# Designing a minibinder for an F5/8 type C domain-containing protein

The target is an F5/8 type C domain-containing protein.

Target sequence: MVRTYEPIYDVNYRIVGWMLIPMELDISDGNPSEPIEVEGLRFHTWEVFTNASTSNVTVVMQISQDGSNWTDVASWTGTGNSGIQPQVDRKIRYVRFNPTSMGDATSVKVKYSAQT

Starting binder: DITELFEGYSFDDLDGNRYDVKRVEYRENEKGDRIIFAELSLNGRDYSATVTVSEDSTNIEIEGSPSYVLDVVIFVYRIAFFILLLL

The predicted pose of the binder on its target:
Amino acid sequence: MVRTYEPIYDVNYRIVGWMLIPMELDISDGNPSEPIEVEGLRFHTWEVFTNASTSNVTVVMQISQDGSNWTDVASWTGTGNSGIQPQVDRKIRYVRFNPTSMGDATSVKVKYSAQT
Amino acid sequence: DITELFEGYSFDDLDGNRYDVKRVEYRENEKGDRIIFAELSLNGRDYSATVTVSEDSTNIEIEGSPSYVLDVVIFVYRIAFFILLLL
Repeated sequence: MVRTYEPIYDVNYRIVGWMLIPMELDISDGNPSEPIEVEGLRFHTWEVFTNASTSNVTVVMQISQDGSNWTDVASWTGTGNSGIQPQVDRKIRYVRFNPTSMGDATSVKVKYSAQT
Repeated sequence: DITELFEGYSFDDLDGNRYDVKRVEYRENEKGDRIIFAELSLNGRDYSATVTVSEDSTNIEIEGSPSYVLDVVIFVYRIAFFILLLL
């Protein structure tokens, strides 16, 4: 899995942080995405893309410290595309996206980004 | 060749993390982007990294172990810019 980072600069061109460029996570099979270690990243942004049209998809952003015990921190329910979901401001070690309902979708994808 | 200075380079940071650089390559593409590729390990975990410096951006792509990726990004960025300063 390729991860691409960019530096975040202040007005004096000093590096003040790092941003993970949006990753696409394919959860169309109805299983949670593979856990992503995101230690060092605090501000988490996500957007859901589905081909559902009549029956809702639910996607849950889940976090973990050990990769085995998961806590729900945000969710989206709907059809079509979600738009950018509210940024989650948490220090977390692992993140995953769980499609707890697929609705009538055959394609569910999450664009995920984060920064320090 | 400046990239040869880093082949076999080992660094132990203050937190006890050991970085081992295996291979470094430099190239430019047709657009004039400067590209540094590195193979390395951090505490025995393997990574490959590509630093791309364009006119208006710097991107660091990491493949390999899913752990400690941000630490690797910061390390590789420092090596890449040291190389660019010497070119």

All structures and outcomes described here are computed predictions, not laboratory measurements.

## Round 1

What does Thr58→Val + Ser67→Asp + Arg78→Asp do to the binder? Thr58, in strand 5, rests against target Pro7, loop residue Ser67 grazes target Glu37, and Arg78, in helix 2, makes no lasting target contact.

Prediction: The modelled interaction gets stronger, and this variant becomes the current lead. Val58 still meets target Pro7, Asp67 brushes target Glu37 and Tyr94, and hydrogen bonds appear from binder Asn59 to target Glu6 and from binder Tyr68 to target Arg93. Nonpolar valine may suit the proline ring, though its contribution is not isolated.

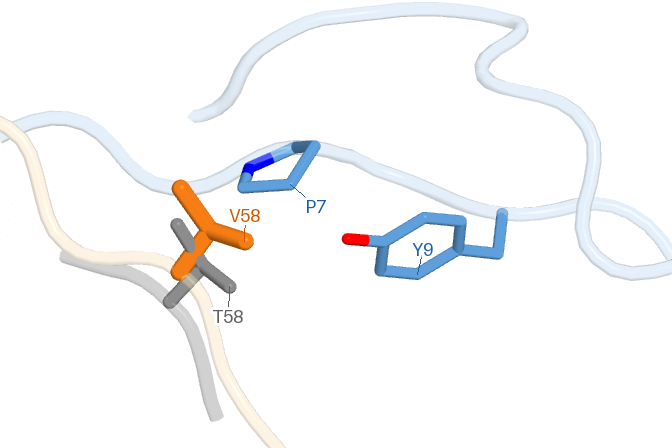
Thr58→Val near target Pro7 and Tyr9, with the old side chain gray, the new one orange and target residues blue. Throughout, dashed lines are the polar contacts of just the one model drawn; the text goes by what most predictions agree on, which may be fewer bonds.

## Round 2

Binder Tyr9, Arg34 and Tyr47, in strands 1, 3 and 4, have no consistent target partners. What follows from Tyr9→Lys + Arg34→His + Tyr47→Ala?

Prediction: The calculation favors this set, which is carried forward. The new residues also stay off the target, but binder Asp67 gains a salt bridge to target Arg93, and binder Tyr68 settles against that arginine. Any benefit is presumably indirect.

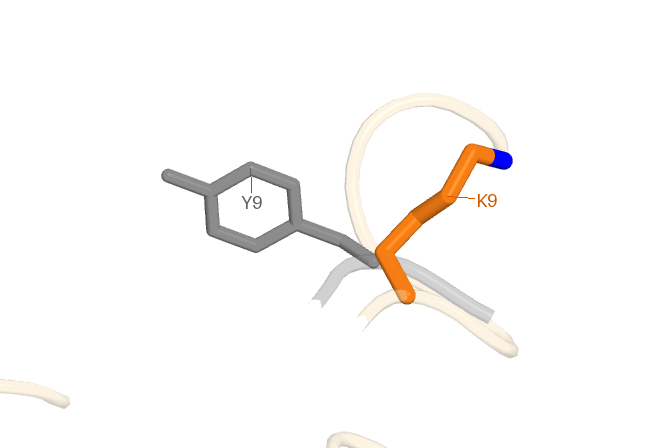
Binder Tyr9→Lys, with no target residue near enough to draw.

## Round 3

How does Val58→Pro + Leu70→Met + Tyr77→Phe fare? Val58 touches target Pro7. In helix 2, Leu70 lies against target Tyr5, Trp18 and Gly40, and Tyr77 against target Ile15 and Trp18.

Prediction: The variant is expected to be a much weaker binder and is dropped. All three positions keep their partners, and Met70 adds target Leu41, but binder Tyr68, Val69 and Ile74 lose contacts with target Glu37, Arg3 and Trp18, respectively. Proline may distort the strand, or the longer methionine may shift the helix.

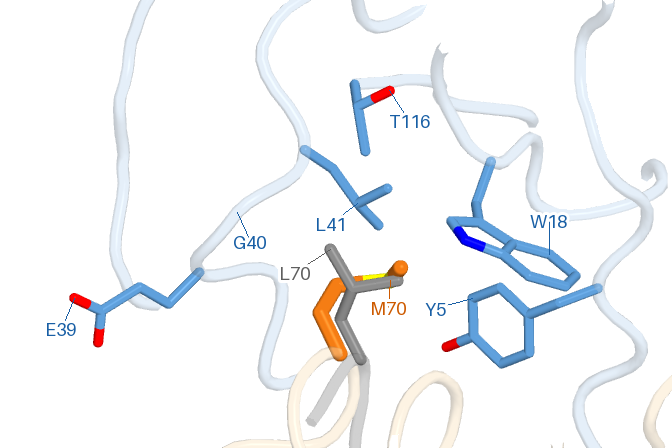
Leu70→Met among target Tyr5, Trp18, Gly40 and Leu41.

## Round 4

What about Ile62→Gly + Pro66→Gly + Leu70→Phe? Ile62, in strand 5, pairs its backbone with target Arg3 and touches target Tyr5. Loop residue Pro66 skims target Arg3 and Glu37, while Leu70 meets target Tyr5, Trp18 and Gly40.

Prediction: The combination is strongly disfavored by the calculation, so the current lead stays. No reliable binding arrangement emerges. Two glycines could loosen the backbone, and phenylalanine may fit poorly in leucine's place.

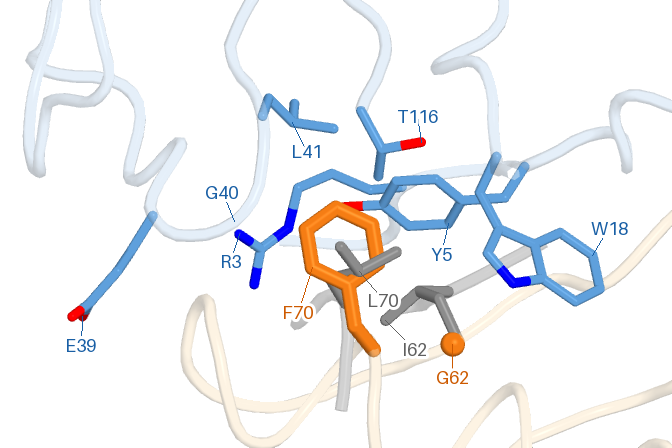
Leu70→Phe + Ile62→Gly with target Arg3, Tyr5, Trp18 and Gly40.

## Round 5

Binder Glu61, in strand 5, touches target Val2, Asp67 bonds with target Arg93 and Tyr94, and Leu70 covers the patch around target Trp18. What happens with Glu61→Gln + Asp67→Ile + Leu70→Asn?

Prediction: The modelled interaction gets much weaker, and the set is discarded. The binder cannot be placed with confidence. Isoleucine cannot form a salt bridge and asparagine brings a polar group to a nonpolar patch, so either could contribute.

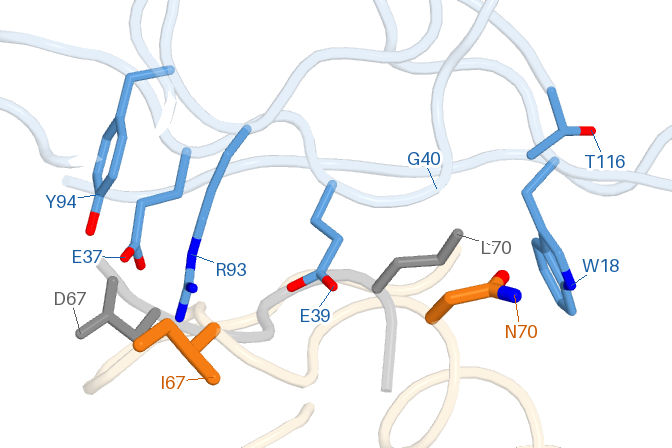
Leu70→Asn + Asp67→Ile with target Trp18, Gly40, Arg93 and Tyr94.

## Round 6

What is the effect of Glu63→Lys + Val69→Phe + Tyr77→Arg? Glu63, in strand 5, contacts target Val2. Val69, in helix 2, touches target Arg3 and Tyr5 and makes a backbone hydrogen bond to target Glu37. Tyr77 covers target Ile15 and Trp18.

Prediction: These mutations are predicted to destabilize the complex greatly and are not kept. The binder's position becomes uncertain. One plausible cost is putting charged arginine against two hydrophobic target residues.

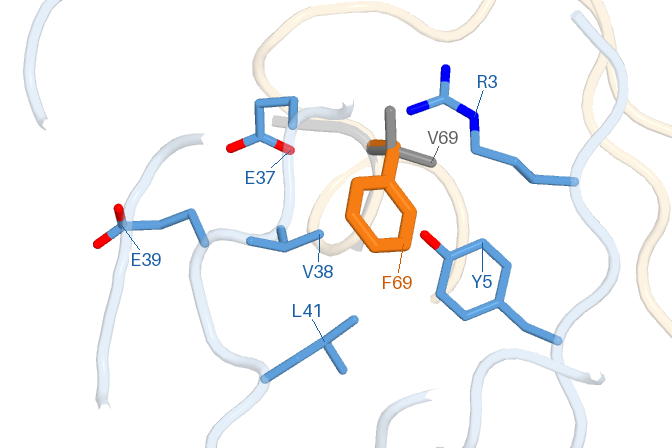
Val69→Phe, overlaid on the earlier design's pose, with target Arg3, Tyr5 and Glu37.

## Round 7

Binder Ile62 contacts target Arg3 and Tyr5, its strand neighbour Gly64 grazes target Met1 and Arg3, and Tyr77 meets target Ile15 and Trp18. Where does Ile62→Glu + Gly64→Gln + Tyr77→Met take the design?

Prediction: A far weaker binder is expected, and the current lead stands. Glu62 keeps the backbone pairing and adds a salt bridge to target Arg3, but loses target Tyr5. Gln64 has no lasting partner, and Met77 retains only target Trp18. The salt bridge apparently cannot make up for the lost nonpolar contact and other changes, including binder Asp67 approaching the like-charged target Glu37.

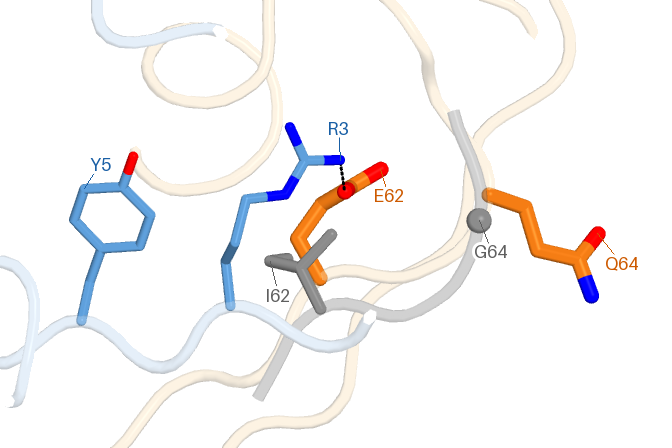
Ile62→Glu + Gly64→Gln beside target Arg3 and Tyr5.

## Round 8

How does Glu61→Asp + Val73→Ile + Ile74→Gln compare? Glu61 touches target Val2. On helix 2, Val73 sits against target Tyr5 and Trp18, and Ile74 against the same tryptophan.

Prediction: The modelled interaction gets weaker, so nothing is adopted. Asp61 adds a hydrogen bond to target Thr4 and Ile73 keeps both partners, but Gln74 hardly reaches target Trp18. Reduced cover of that ring may matter, as may the loss of binder Asp67's salt bridge to target Arg93.

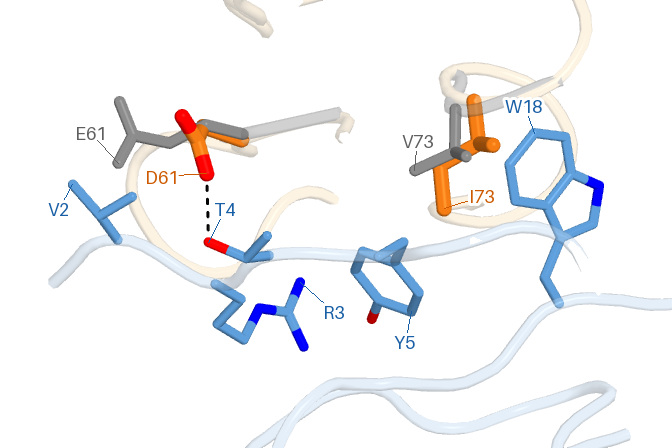
Glu61→Asp + Val73→Ile with target Val2, Thr4, Tyr5 and Trp18.

## Round 9

Binder Gly64 skims target Met1 and Arg3, loop residue Ser65 makes a backbone hydrogen bond to that arginine, and Ile74 touches target Trp18. What comes of Gly64→Phe + Ser65→Pro + Ile74→Thr?

Prediction: The calculation heavily disfavors the variant, which is set aside. Phe64 only brushes target Met1, Pro65 touches target Arg3 without the hydrogen bond, and Thr74 has little contact with target Trp18. A more constrained backbone and a smaller, polar residue at 74 are both possible causes.

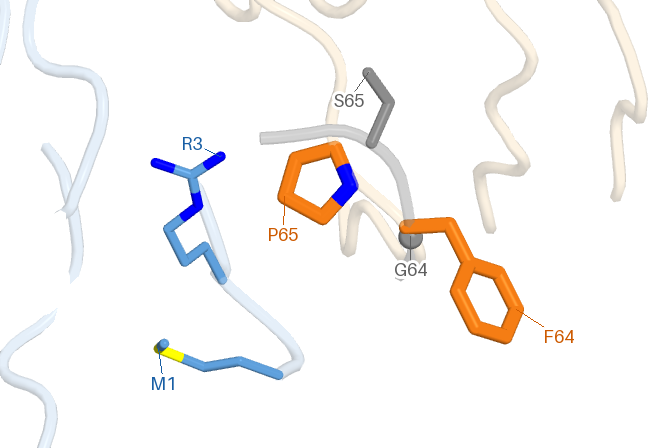
Ser65→Pro + Gly64→Phe near target Met1 and Arg3.

## Round 10

What does Asn59→Lys + Pro66→Val + Val69→Trp bring? Asn59, in strand 5, hydrogen-bonds to target Glu6, and Pro66 grazes target Arg3 and Glu37. Val69 contacts target Arg3 and Tyr5, with a backbone hydrogen bond to target Glu37.

Prediction: The set is predicted to stabilize the complex and joins the current lead. Lys59 rests on target Thr4, Val66 has no regular partner, and Trp69 lies against target Arg3 and Glu37, keeping the backbone bond. Binder Asp67 trades its salt bridge to target Arg93 for a backbone hydrogen bond. Tryptophan's broad ring may cover the long target side chains well, and lysine may suit the nearby acidic target Glu6, but neither can be credited alone.

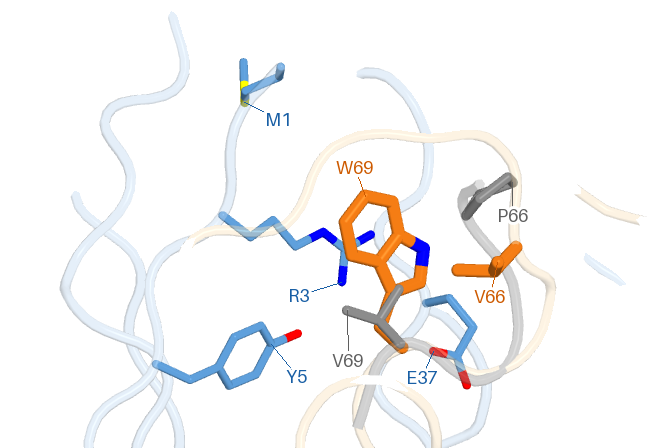
Val69→Trp + Pro66→Val with target Met1, Arg3, Tyr5 and Glu37.

## Round 11

Binder Ile36, in strand 3, has no persistent target contact, Lys59 touches target Thr4, and the Asp67 backbone bonds to target Arg93. How does Ile36→Val + Lys59→Glu + Asp67→Ser perform?

Prediction: This variant is expected to bind more weakly and is not retained. Val36 stays off the target, and Ser67 preserves the backbone bond. Glu59 touches target Thr4 and Ile21 but sits close to target Glu6, suggesting repulsion between the two acids.

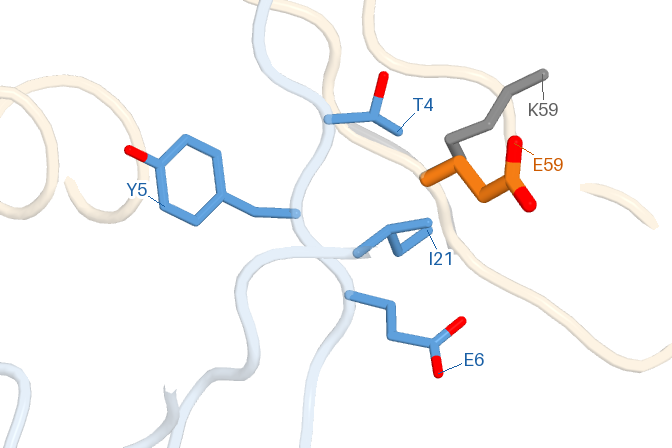
Lys59→Glu beside target Thr4, Glu6 and Ile21.

## Round 12

What results from Val58→Glu + Lys59→Trp + Tyr77→Pro? Val58 meets target Pro7, Lys59 meets target Thr4, and Tyr77 spans target Ile15 and Trp18.

Prediction: The modelled interaction weakens sharply, leaving the current lead unchanged. There is no trustworthy complex to inspect. Proline could disrupt helix 2 while removing an aromatic contact, and glutamate seems a poor partner for target Pro7.

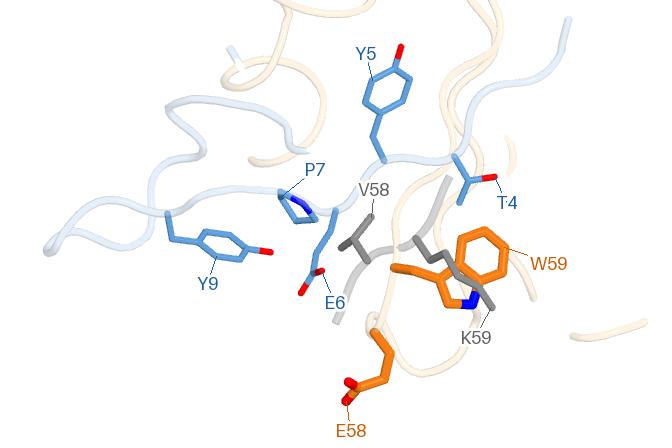
Lys59→Trp + Val58→Glu with target Thr4, Glu6 and Pro7.

## Round 13

Binder Val58 touches target Pro7, and Ile60, in the same strand, pairs its backbone with target Tyr5 and contacts target Trp18. Leu70 rests on target Trp18 and Gly40. What happens with Val58→Pro + Ile60→Leu + Leu70→Tyr?

Prediction: The set is strongly disfavored by the calculation and is dropped. No dependable placement is found. The strand may pair less readily, or tyrosine may be too bulky beside target Gly40.

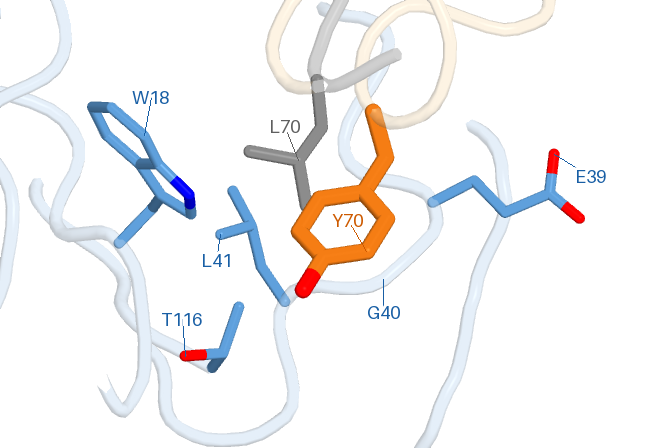
Leu70→Tyr near target Trp18, Glu39, Gly40 and Leu41.

## Round 14

How does the complex respond to Glu61→Asp + Glu63→Asp + Tyr77→Arg? Both binder glutamates touch target Val2, Glu61 also reaches target Thr4, and Tyr77 covers target Ile15 and Trp18.

Prediction: A large destabilization is predicted, so the current lead remains. Asp61 gains a hydrogen bond to target Thr4, and Asp63 one to the backbone of target Met1. However, Arg77 loses target Ile15, and binder Asp67, Tyr68 and Trp69 each give up a contact. These losses seem to outweigh the added bonds.

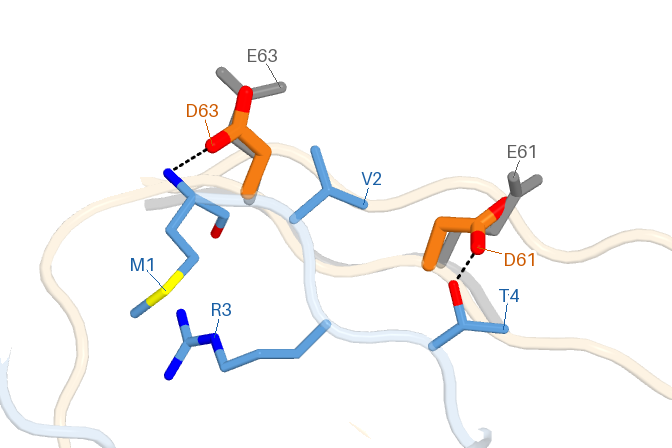
Glu61→Asp + Glu63→Asp along target Met1, Val2, Arg3 and Thr4.

## Round 15

Binder Glu63 contacts target Val2, Leu70 lies on target Trp18 and Gly40, and Val73 on target Tyr5 and Trp18. What about Glu63→Ile + Leu70→His + Val73→Trp?

Prediction: Much weaker binding is expected, and the variant is discarded. Its position on the target is unresolved. Polar histidine and bulky tryptophan may spoil the helix's fit around target Trp18.

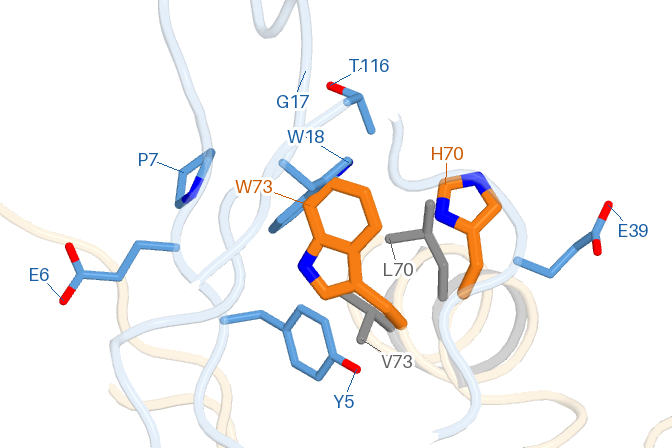
Leu70→His + Val73→Trp, overlaid on the earlier design's pose, with target Tyr5, Pro7 and Trp18.

## Round 16

What does Val58→Phe + Tyr68→Ala + Trp69→Leu do? Val58 touches target Pro7, loop residue Tyr68 lies against target Glu39 and Arg93, and Trp69 against target Arg3 and Glu37.

Prediction: The modelled interaction gets far weaker, and the mutations are rejected. Phe58 keeps target Pro7, and Leu69 touches target Arg3, Tyr5 and Glu37, but Ala68 only grazes target Glu39. Removing two neighbouring aromatic rings probably costs useful contact surface.

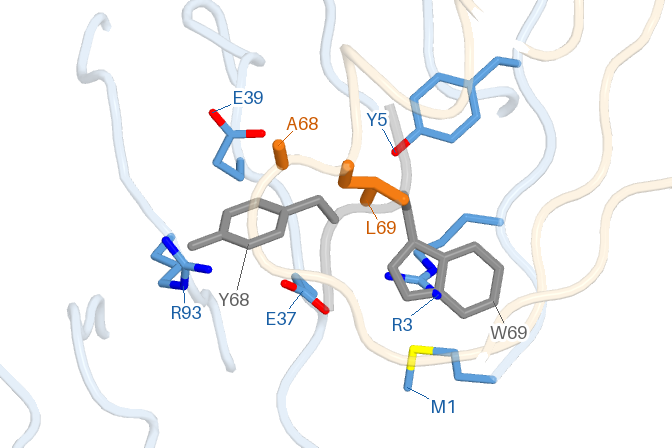
Trp69→Leu + Tyr68→Ala with target Arg3, Tyr5, Glu37, Glu39 and Arg93.

## What this target wants from a binder

The best design is the round 10 variant, which carries the mutations of rounds 1, 2 and 10. It is expected to be a much stronger binder than the starting design, and its interface is modelled with confidence.

Final binder: DITELFEGKSFDDLDGNRYDVKRVEYRENEKGDHIIFAELSLNGRDASATVTVSEDSVKIEIEGSVDYWLDVVIFVYDIAFFILLLL

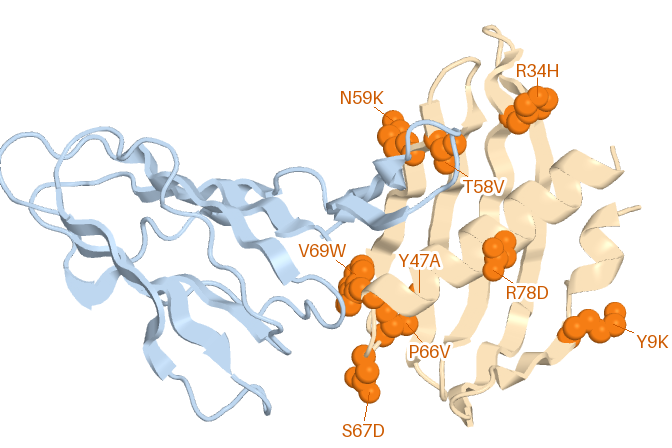
The whole final complex, with the target pale blue, the binder pale orange and side chains that differ from the start as orange spheres.

The predictions favor a binder strand paired with the target's, through backbone hydrogen bonds from Ile60 to target Tyr5 and from Ile62 to target Arg3. Along that strand, the preferred design has nonpolar side chains at 58, 60 and 62, lysine at 59, and glutamates at 61 and 63 against target Val2.

They also favor a hydrophobic helix face around target Trp18, made of aliphatic Leu70, Val73 and Ile74, with aromatic Tyr77 extending to target Ile15. Where the binder's loop enters the helix, Asp67 and the rings of Tyr68 and Trp69 engage a charged patch formed by target Arg3, Glu37, Glu39 and Arg93.

The calculations argue against an acid at binder position 59, polar residues at 74, proline at 58, and loss of the nonpolar side chain at 62 or the rings at 68 and 69. Every variant that replaces Leu70 or Tyr77 is strongly disfavored, and added polar bonds do not rescue variants that lose hydrophobic contact. Because the mutations always come in groups, these preferences for individual positions remain inferences.